Client: The target is a putative MADS-box transcription factor from Asteroideae, possibly just one domain of it. What is its site like?

Target sequence: MSNDAYLNNMAQFLIQIELKYIEDVQRRRVCFSKRRSGLMKKAQELAVLCNAEIGVIVFSATGKLYEFASSSIQQIIRRYITSTGAWPDDASRLLAQRAEEVRNLKRDVARLESENRSLKEALERAVSDNQRIIYNNSNMETELTLRPPSWNVALLK

Starting minibinder: DDDDDDVRMIIIIIFLPNGNFYVLRRLPDGGNRRLQAKSRSGPFAVVVDDDDDDDDDDDALAALAILERFLDDLRARLRRAS

Co-folded model of the target and the binder:
Amino acid sequence: MSNDAYLNNMAQFLIQIELKYIEDVQRRRVCFSKRRSGLMKKAQELAVLCNAEIGVIVFSATGKLYEFASSSIQQIIRRYITSTGAWPDDASRLLAQRAEEVRNLKRDVARLESENRSLKEALERAVSDNQRIIYNNSNMETELTLRPPSWNVALLK
Amino acid sequence: DDDDDDVRMIIIIIFLPNGNFYVLRRLPDGGNRRLQAKSRSGPFAVVVDDDDDDDDDDDALAALAILERFLDDLRARLRRAS
């Protein structure tokens, strides 16, 4: 039996479940967070078991994005749009907004990491330069202290 | 950070090696929740109804519960076929 015939039959027998509103915000948070983790794990299992390309996109009420993709979420979205000619408008807006935010943050992190490296290198050079200056001044002070005042003596003679 | 657990939207996209695909989408609002599904042959609806599940306080999110049962069923069928 082919996997595609099996999956089509399963779609016809999917169990119908009415979601109940969870009024306790704390219980709602715990319940969904655990189920989100389970969903991502099950999606990974499906991708391996059936050699499927699978993507999961979850938007929280505060607009946070959680995602899983067996390949790349961008590739899966492009493949979906190519196959269907459309993407759900609300999902496209939220996904595009979040993807842009992630790209901007990644760029900022890279910039700040580069600046941090440059500052660390500059600090190391400054510390090294100060240590050489202190050492040279210490040697010069020692040399001046140990030197007899020969130029004064010569002037006397 | 504590406000992150509530769900606005869930979308699941599955491409199978034979070229078929499924898209499962939980509708964001409106009384009873429904899971919309699409395949290469066209859209179809999966209605979530828990009137038949009175013992279970695990009110699953529609997409999560359906996907978990879908995966479990698929794994069971693959084990029998192997």
């Amino acid at each position: 039996m082919s996997n595609d015939a099996y999956l089509n039959n399963m779609a016809q027998f999917l169990i119908q479940i009415e979601l109940k509103y969870i009024e306790d915000v704390q219980r709602r948070r715990v319940c969904f967070s655990k189920r989100r983790s389970g969903l991502m794990k099950k999606a990974q299992e499906l991708a391996v078991l059936c050699n499927a390309e699978i993507g999961v996109i979850v938007f929280s009420a505060t607009g946070k994005l959680y995602e899983f993709a067996s390949s790349s979420i961008q590739q899966i979205i492009r493949r979906y749009i190519t196959s269907t000619g459309a993407w759900p408008d609300d999902a496209s807006r939220l996904l595009a907004q979040r993807a842009e935010e992630v790209r901007n943050l990644k760029r900022d992190v890279a910039r700040l990491e580069s600046e941090n490296r440059s500052l660390k290198e500059a600090l190391e050079r400054a510390v090294s330069d100060n240590q050489r200056i202190i050492y040279n001044n210490s040697n010069m002070e020692t040399e001046l202290t140990l030197r007899p005042p020969s130029w004064n003596v010569a002037l006397l003679k | 950070d504590d406000d992150d657990d509530d769900v606005r939207m869930i979308i699941i996209i599955i491409f199978l090696p034979n070229g078929n695909f499924y898209v499962l989408r939980r509708l964001p609002d409106g009384g009873n929740r429904r899971l919309q599904a699409k395949s290469r042959s066209g859209p179809f609806a999966v209605v979530v109804d828990d009137d038949d599940d009175d013992d279970d306080d695990d009110d699953a999110l529609a997409a999560l519960a359906i996907l978990e049962r879908f995966l479990d069923d698929l794994r069971a069928r693959l084990r029998r076929a192997s």

Consultant: The site combines an exposed strand edge with neighbouring helices. The binder's first strand, R8 to F15, pairs through its backbone with target E53 to F59. The binder's helix lies along a target helix that mixes hydrophobic L39 and L46 with charged R35, K42 and E45. All structures and changes in binding here come from computation, not measurement.

Client: Take that minibinder as the parent sequence, to be replaced whenever a mutant outranks it. How does D4E/I11F/L64Q do?

Consultant: It ranks lower. In the parent, binder I11 pairs with target I57, L64 rests against target R35, G38 and L39, and loop residue D4 only grazes the site. A bulkier strand residue or a polar glutamine on the helix might fit poorly, but the mutant has no reliable pose to check.

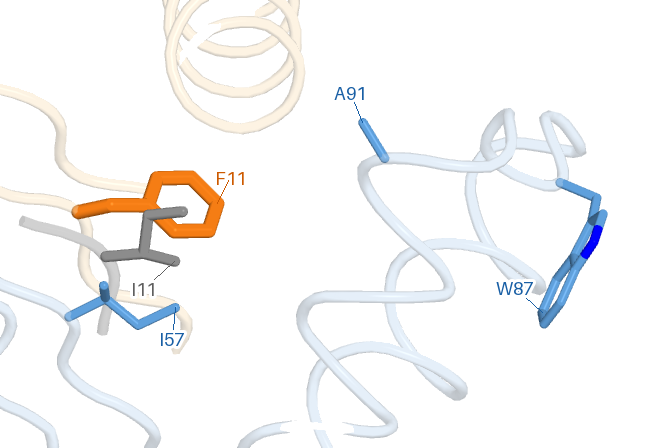
Binder I11F, old side chain in gray and new in orange, with target I57, W87 and A91 in blue. Here and below, any dashes link polar atoms that lie close in one sampled model; a bond that most other predictions lack is treated as absent in the text.

Client: What about R25P/V47K/L71F?

Consultant: This mutant also ranks lower, and its placement is uncertain. Binder R25, on the second strand, originally meets target P88, and helix residue L71 meets target K42 and L46. Loop residue V47 has no lasting partner. Proline could disrupt the strand, or phenylalanine could crowd the helices.

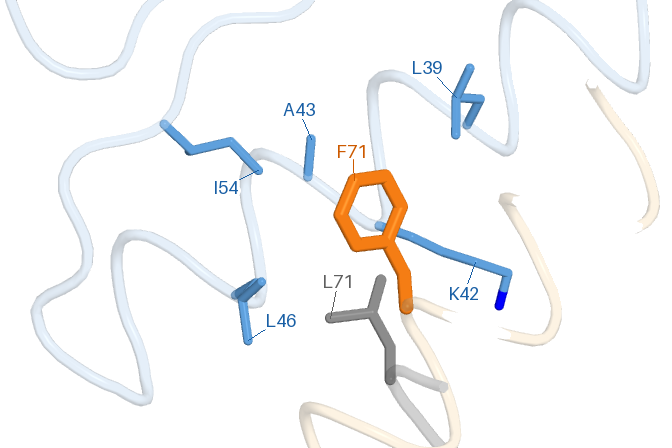
Binder L71F with target L39, K42, A43, L46 and I54.

Client: And D3A/F70E/R75M?

Consultant: The rank is essentially unchanged. On the binder's helix, F70E gives up target M10 and L14. R75M loses a salt bridge to target E45 but removes a positive charge beside target K42, and the methionine lies against target E45 and L46. Binder A3 just brushes target R29. Gains and losses may cancel as the pose shifts.

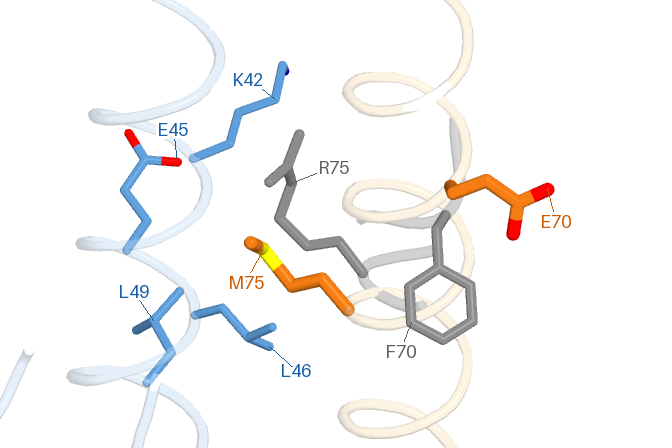
Binder R75M/F70E near target K42, E45 and L46, with the old binder laid onto the new pose.

Client: How does D6S/P17N/Y22N compare?

Consultant: It ranks lower than the parent sequence. In the binder's loops, D6 forms a backbone hydrogen bond with target A61 and P17 touches target N51, while strand residue Y22 skims target A11. Losing proline might loosen its loop, though without a dependable pose the cause stays open.

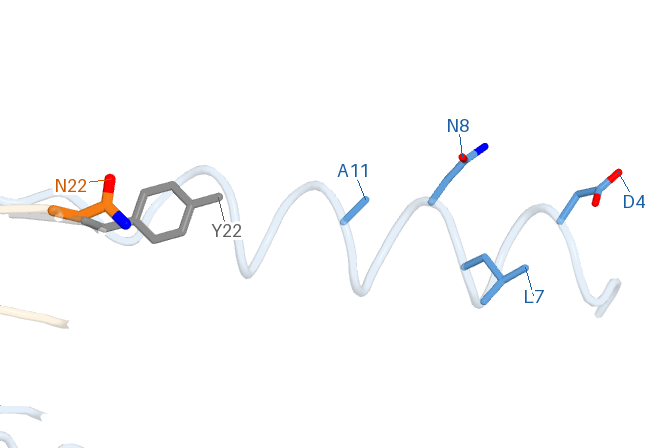
Binder Y22N with target L7, N8 and A11.

Client: What happens with I11K/P17E/A60W?

Consultant: The result is a lower rank. Charges replace binder I11, paired with target I57, and P17, beside target N51, while tryptophan fills a helix position with no regular contact. Lysine may be unwelcome along a hydrophobic strand, but the new contacts cannot be established.

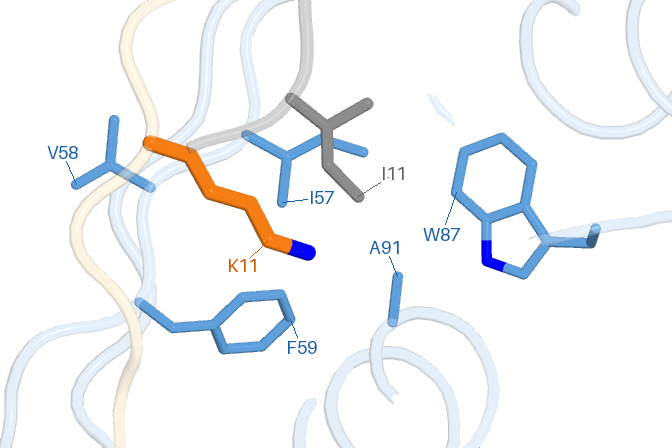
Binder I11K near target I57, F59 and W87, with the mutant laid onto the parent's pose.

Client: Where does I10L/N20H/L78A land?

Consultant: Lower, again with no trustworthy pose. Binder I10 normally sits against target V58 and L78 against target L49, whereas N20 is unengaged. Leucine generally favors strands less than isoleucine does, and alanine removes hydrophobic surface from the helix, so either could contribute.

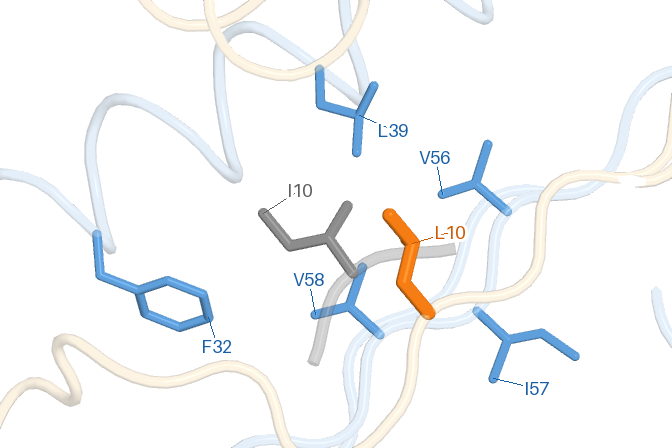
Binder I10L with target F32, L39, V56 and V58.

Client: What does D49L/F70L/L74Y do?

Consultant: It ranks about level with the parent sequence. There, binder F70 touches target M10 and L14, L74 reaches target Y6, L7, M10 and C50, and loop residue D49 is free. The mutant's pose is unresolved, so contacts cannot explain the tolerance.

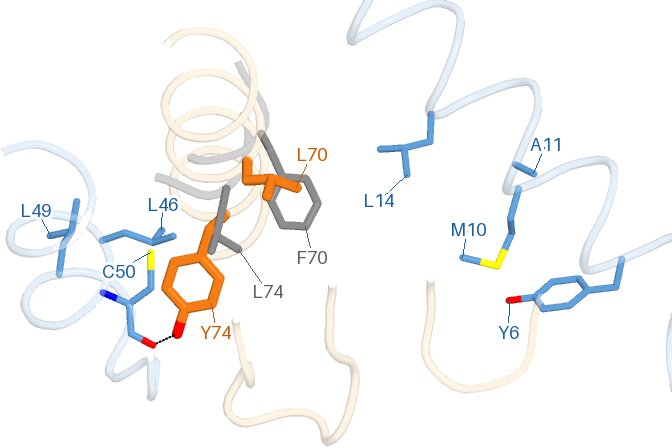
Binder L74Y/F70L with target Y6, M10, L14 and C50.

Client: And D3N/V7W/L74K?

Consultant: The rank hardly moves. In a shifted pose, binder W7 spreads from its loop across target F32, R35, R36 and V58, where valine meets only F32. Binder K74 loses the leucine's contacts, and N3 stays unengaged. The larger ring may make up for what the helix loses.

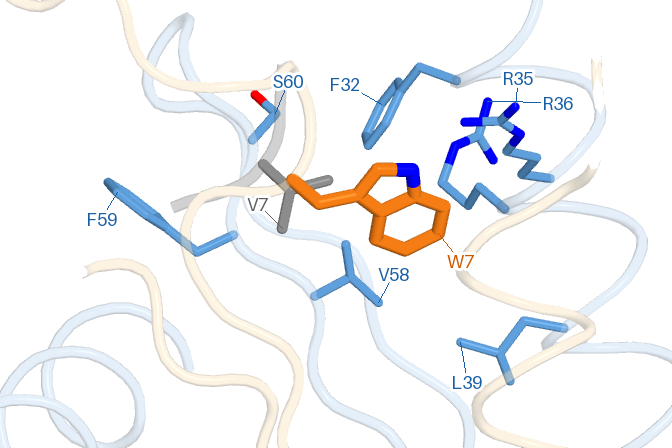
Binder V7W with target F32, R35, R36 and V58.

Client: How about I66V/F70H/L71I, all on the helix?

Consultant: That is roughly a tie too. Binder H70 keeps target M10 but not L14, I71 adds target L39 and A43 to K42 and L46, and V66 stays off the interface. As the pose moves, binder L74 and L78 lose target C50 and L49, perhaps offsetting the added packing.

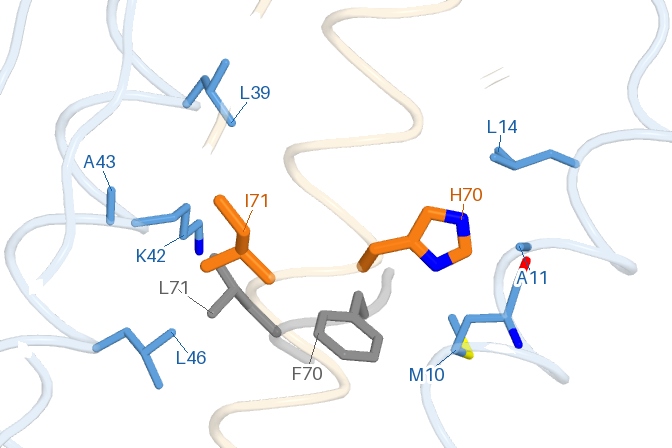
Binder F70H/L71I with target M10, L39, K42 and L46.

Client: What comes of I11L/F44H/R69P?

Consultant: It ranks about the same. Binder L11 preserves the backbone pairing and nestles against target I57 and S92, while positions 44 and 69 have no stable contact before or after. Some packing elsewhere is lost as the pose shifts. Position 11 seems to accept a similar aliphatic side chain.

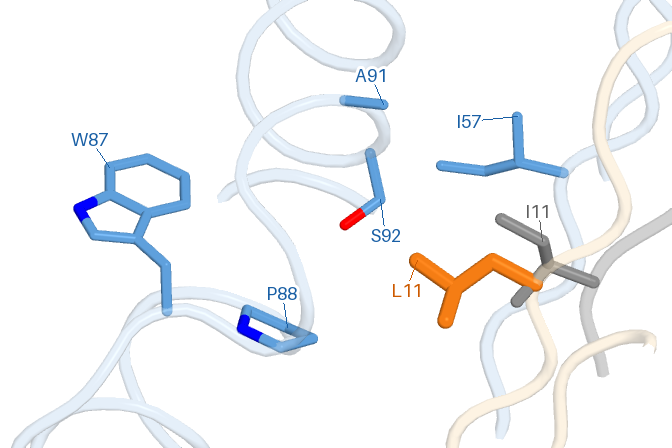
Binder I11L with target I57, A91 and S92.

Client: And D6V/L61A/R75E?

Consultant: This mutant ranks far higher and becomes the parent sequence. R75E turns a likely repulsion from target K42 into a salt bridge and adds contact with target L46, although target E45 is now a like charge nearby. Binder V6 keeps its backbone bond to target A61 and also leans on that residue. Binder A61 meets target C31, where leucine only grazes target R35.

The pose shifts, bringing the binder's acidic tail against target R29, F32 and Y66. Since the mutant containing R75M only ties, attracting target K42 may matter more than just removing arginine, but none of these mutations is tested alone.

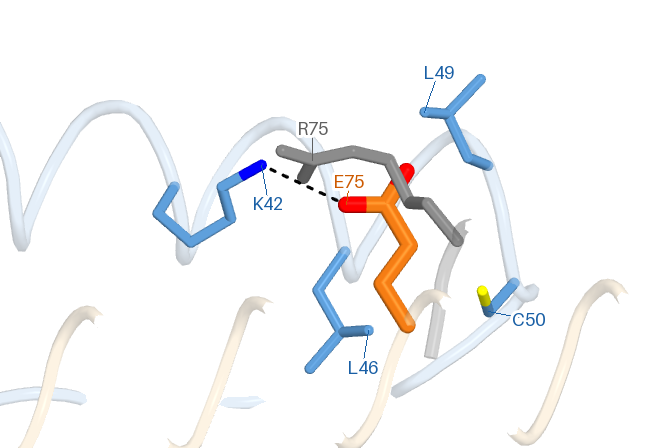
Binder R75E near target K42 and L46, with the old binder laid onto the new pose.

Client: From that parent, how does D58H/L64F/D72E fare?

Consultant: Its rank is similar. Binder F64 keeps target F32, R35 and R36 and adds L39, and E72 retains the aspartate's salt bridge to target K42. In the loop, H58 loses only faint contact with target R28 and C31. Both helix mutations conserve their chemistry, which may explain the tie.

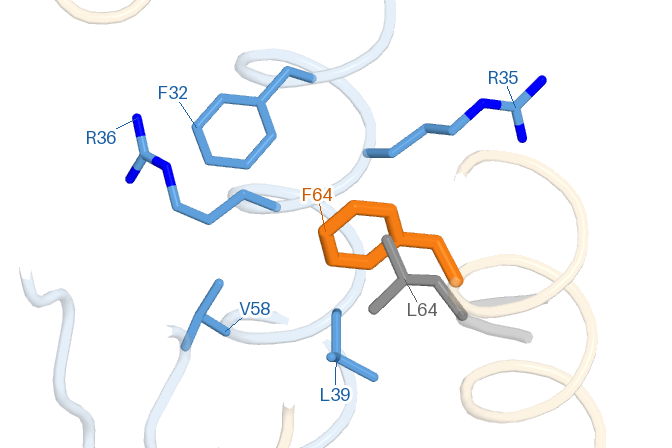
Binder L64F with target F32, R35, R36 and L39.

Client: What about D4E/L67F/D72S?

Consultant: There is no clear change in rank. Binder E4 loses the aspartate's hydrogen bonds to target S60, T62 and Y66, F67 only skims target L39, which leucine contacts fully, and S72 gives up the salt bridge to target K42. The contacts do not explain why these losses cost so little.

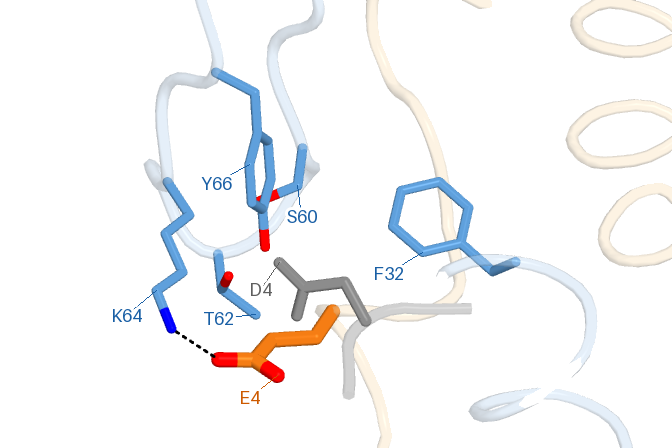
Binder D4E with target F32, S60, T62 and Y66.

Client: And M9F/F21Y/A60S?

Consultant: It ranks higher and is carried forward as the parent sequence. On the first strand, binder F9 keeps the backbone bond and side-chain contact with target F59 and also reaches target L94, while binder I11 gains target A91. Binder Y21 meets target T84 as phenylalanine does, and S60 has less contact with target F32 than alanine. Fuller hydrophobic packing by F9 is a plausible cause, though it is not isolated.

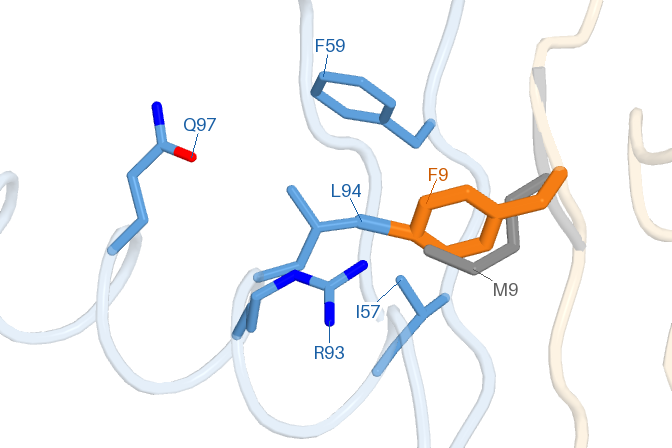
Binder M9F with target I57, F59 and L94.

Client: How does D2E/R8E/L64R compare with that?

Consultant: It ranks far lower. Binder R64 loses the leucine's hold on target F32, R35, R36 and V58, and the pose shifts. Arginine is plausibly repelled by the target's own arginines, whose nonpolar stems suit leucine. New salt bridges, from binder E2 to target K64 and binder E8 to target R98, do not rescue the mutant.

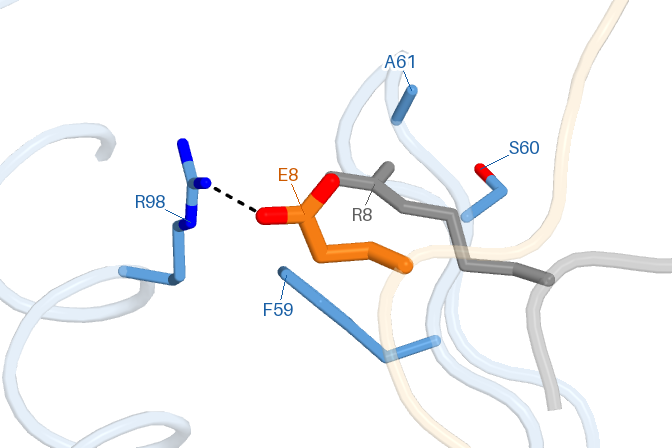
Binder R8E near target F59, S60 and R98, with the old binder laid onto the new pose.

Client: What does F9R/L64F/A65E give?

Consultant: A lower rank. Binder R9 keeps its backbone pairing but trades packing against target F59 and L94 for a salt bridge to target D89. In the shifted pose, binder E65 adds a salt bridge to target R35 and F64 exchanges target V58 for L39. Because L64F also appears in a mutant that ties, losing the ring at position 9 is the likelier cause, although A65E cannot be excluded.

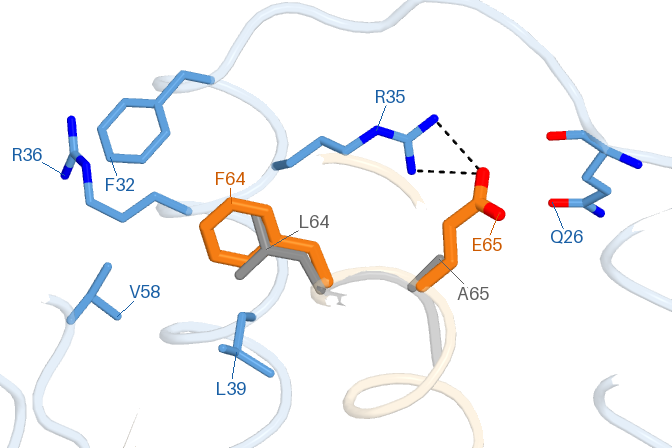
Binder L64F/A65E near target F32, R35 and L39, with the old binder laid onto the new pose.

Client: Which design is best overall?

Consultant: The one carrying D6V/M9F/F21Y/A60S/L61A/R75E. It ranks far higher than the start, and its interface is predicted with confidence.

Final sequence: DDDDDVVRFIIIIIFLPNGNYYVLRRLPDGGNRRLQAKSRSGPFAVVVDDDDDDDDDDDSAAALAILERFLDDLEARLRRAS

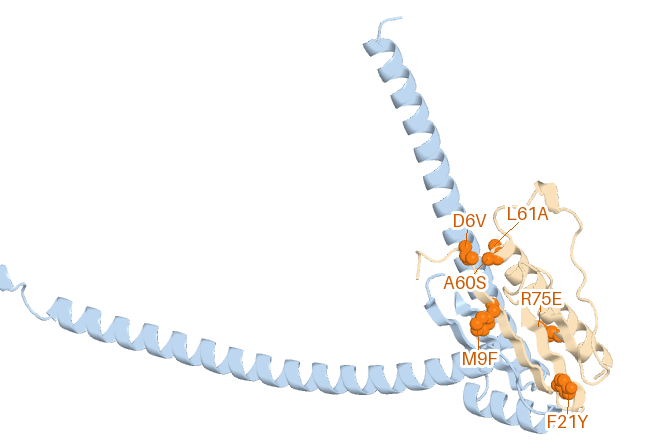
The final complex, target in pale blue and binder in pale orange, with side chains that differ from the start as orange spheres.

Client: So what does this target want from a binder?

Consultant: The predictions favor a hydrophobic strand paired with target E53 to F59. That means an aromatic residue at binder position 9 against target F59 and L94, aliphatic residues at 10 to 14, and F15 against target R79 and Y80.

On the binder's helix, they favor leucine or phenylalanine at 64 beside target F32, an aliphatic residue at 71 beside target L39, and glutamate at 75 facing target K42, together with a small residue at 61 and valine at loop position 6. Binder positions 4, 67, 70, 72 and 74 appear more forgiving.

They argue against glutamine or arginine at binder position 64, arginine at 9, and lysine or phenylalanine at 11, though each is seen only alongside other mutations. Above all, they disfavor giving up hydrophobic packing at 9 or 64, even when new salt bridges form.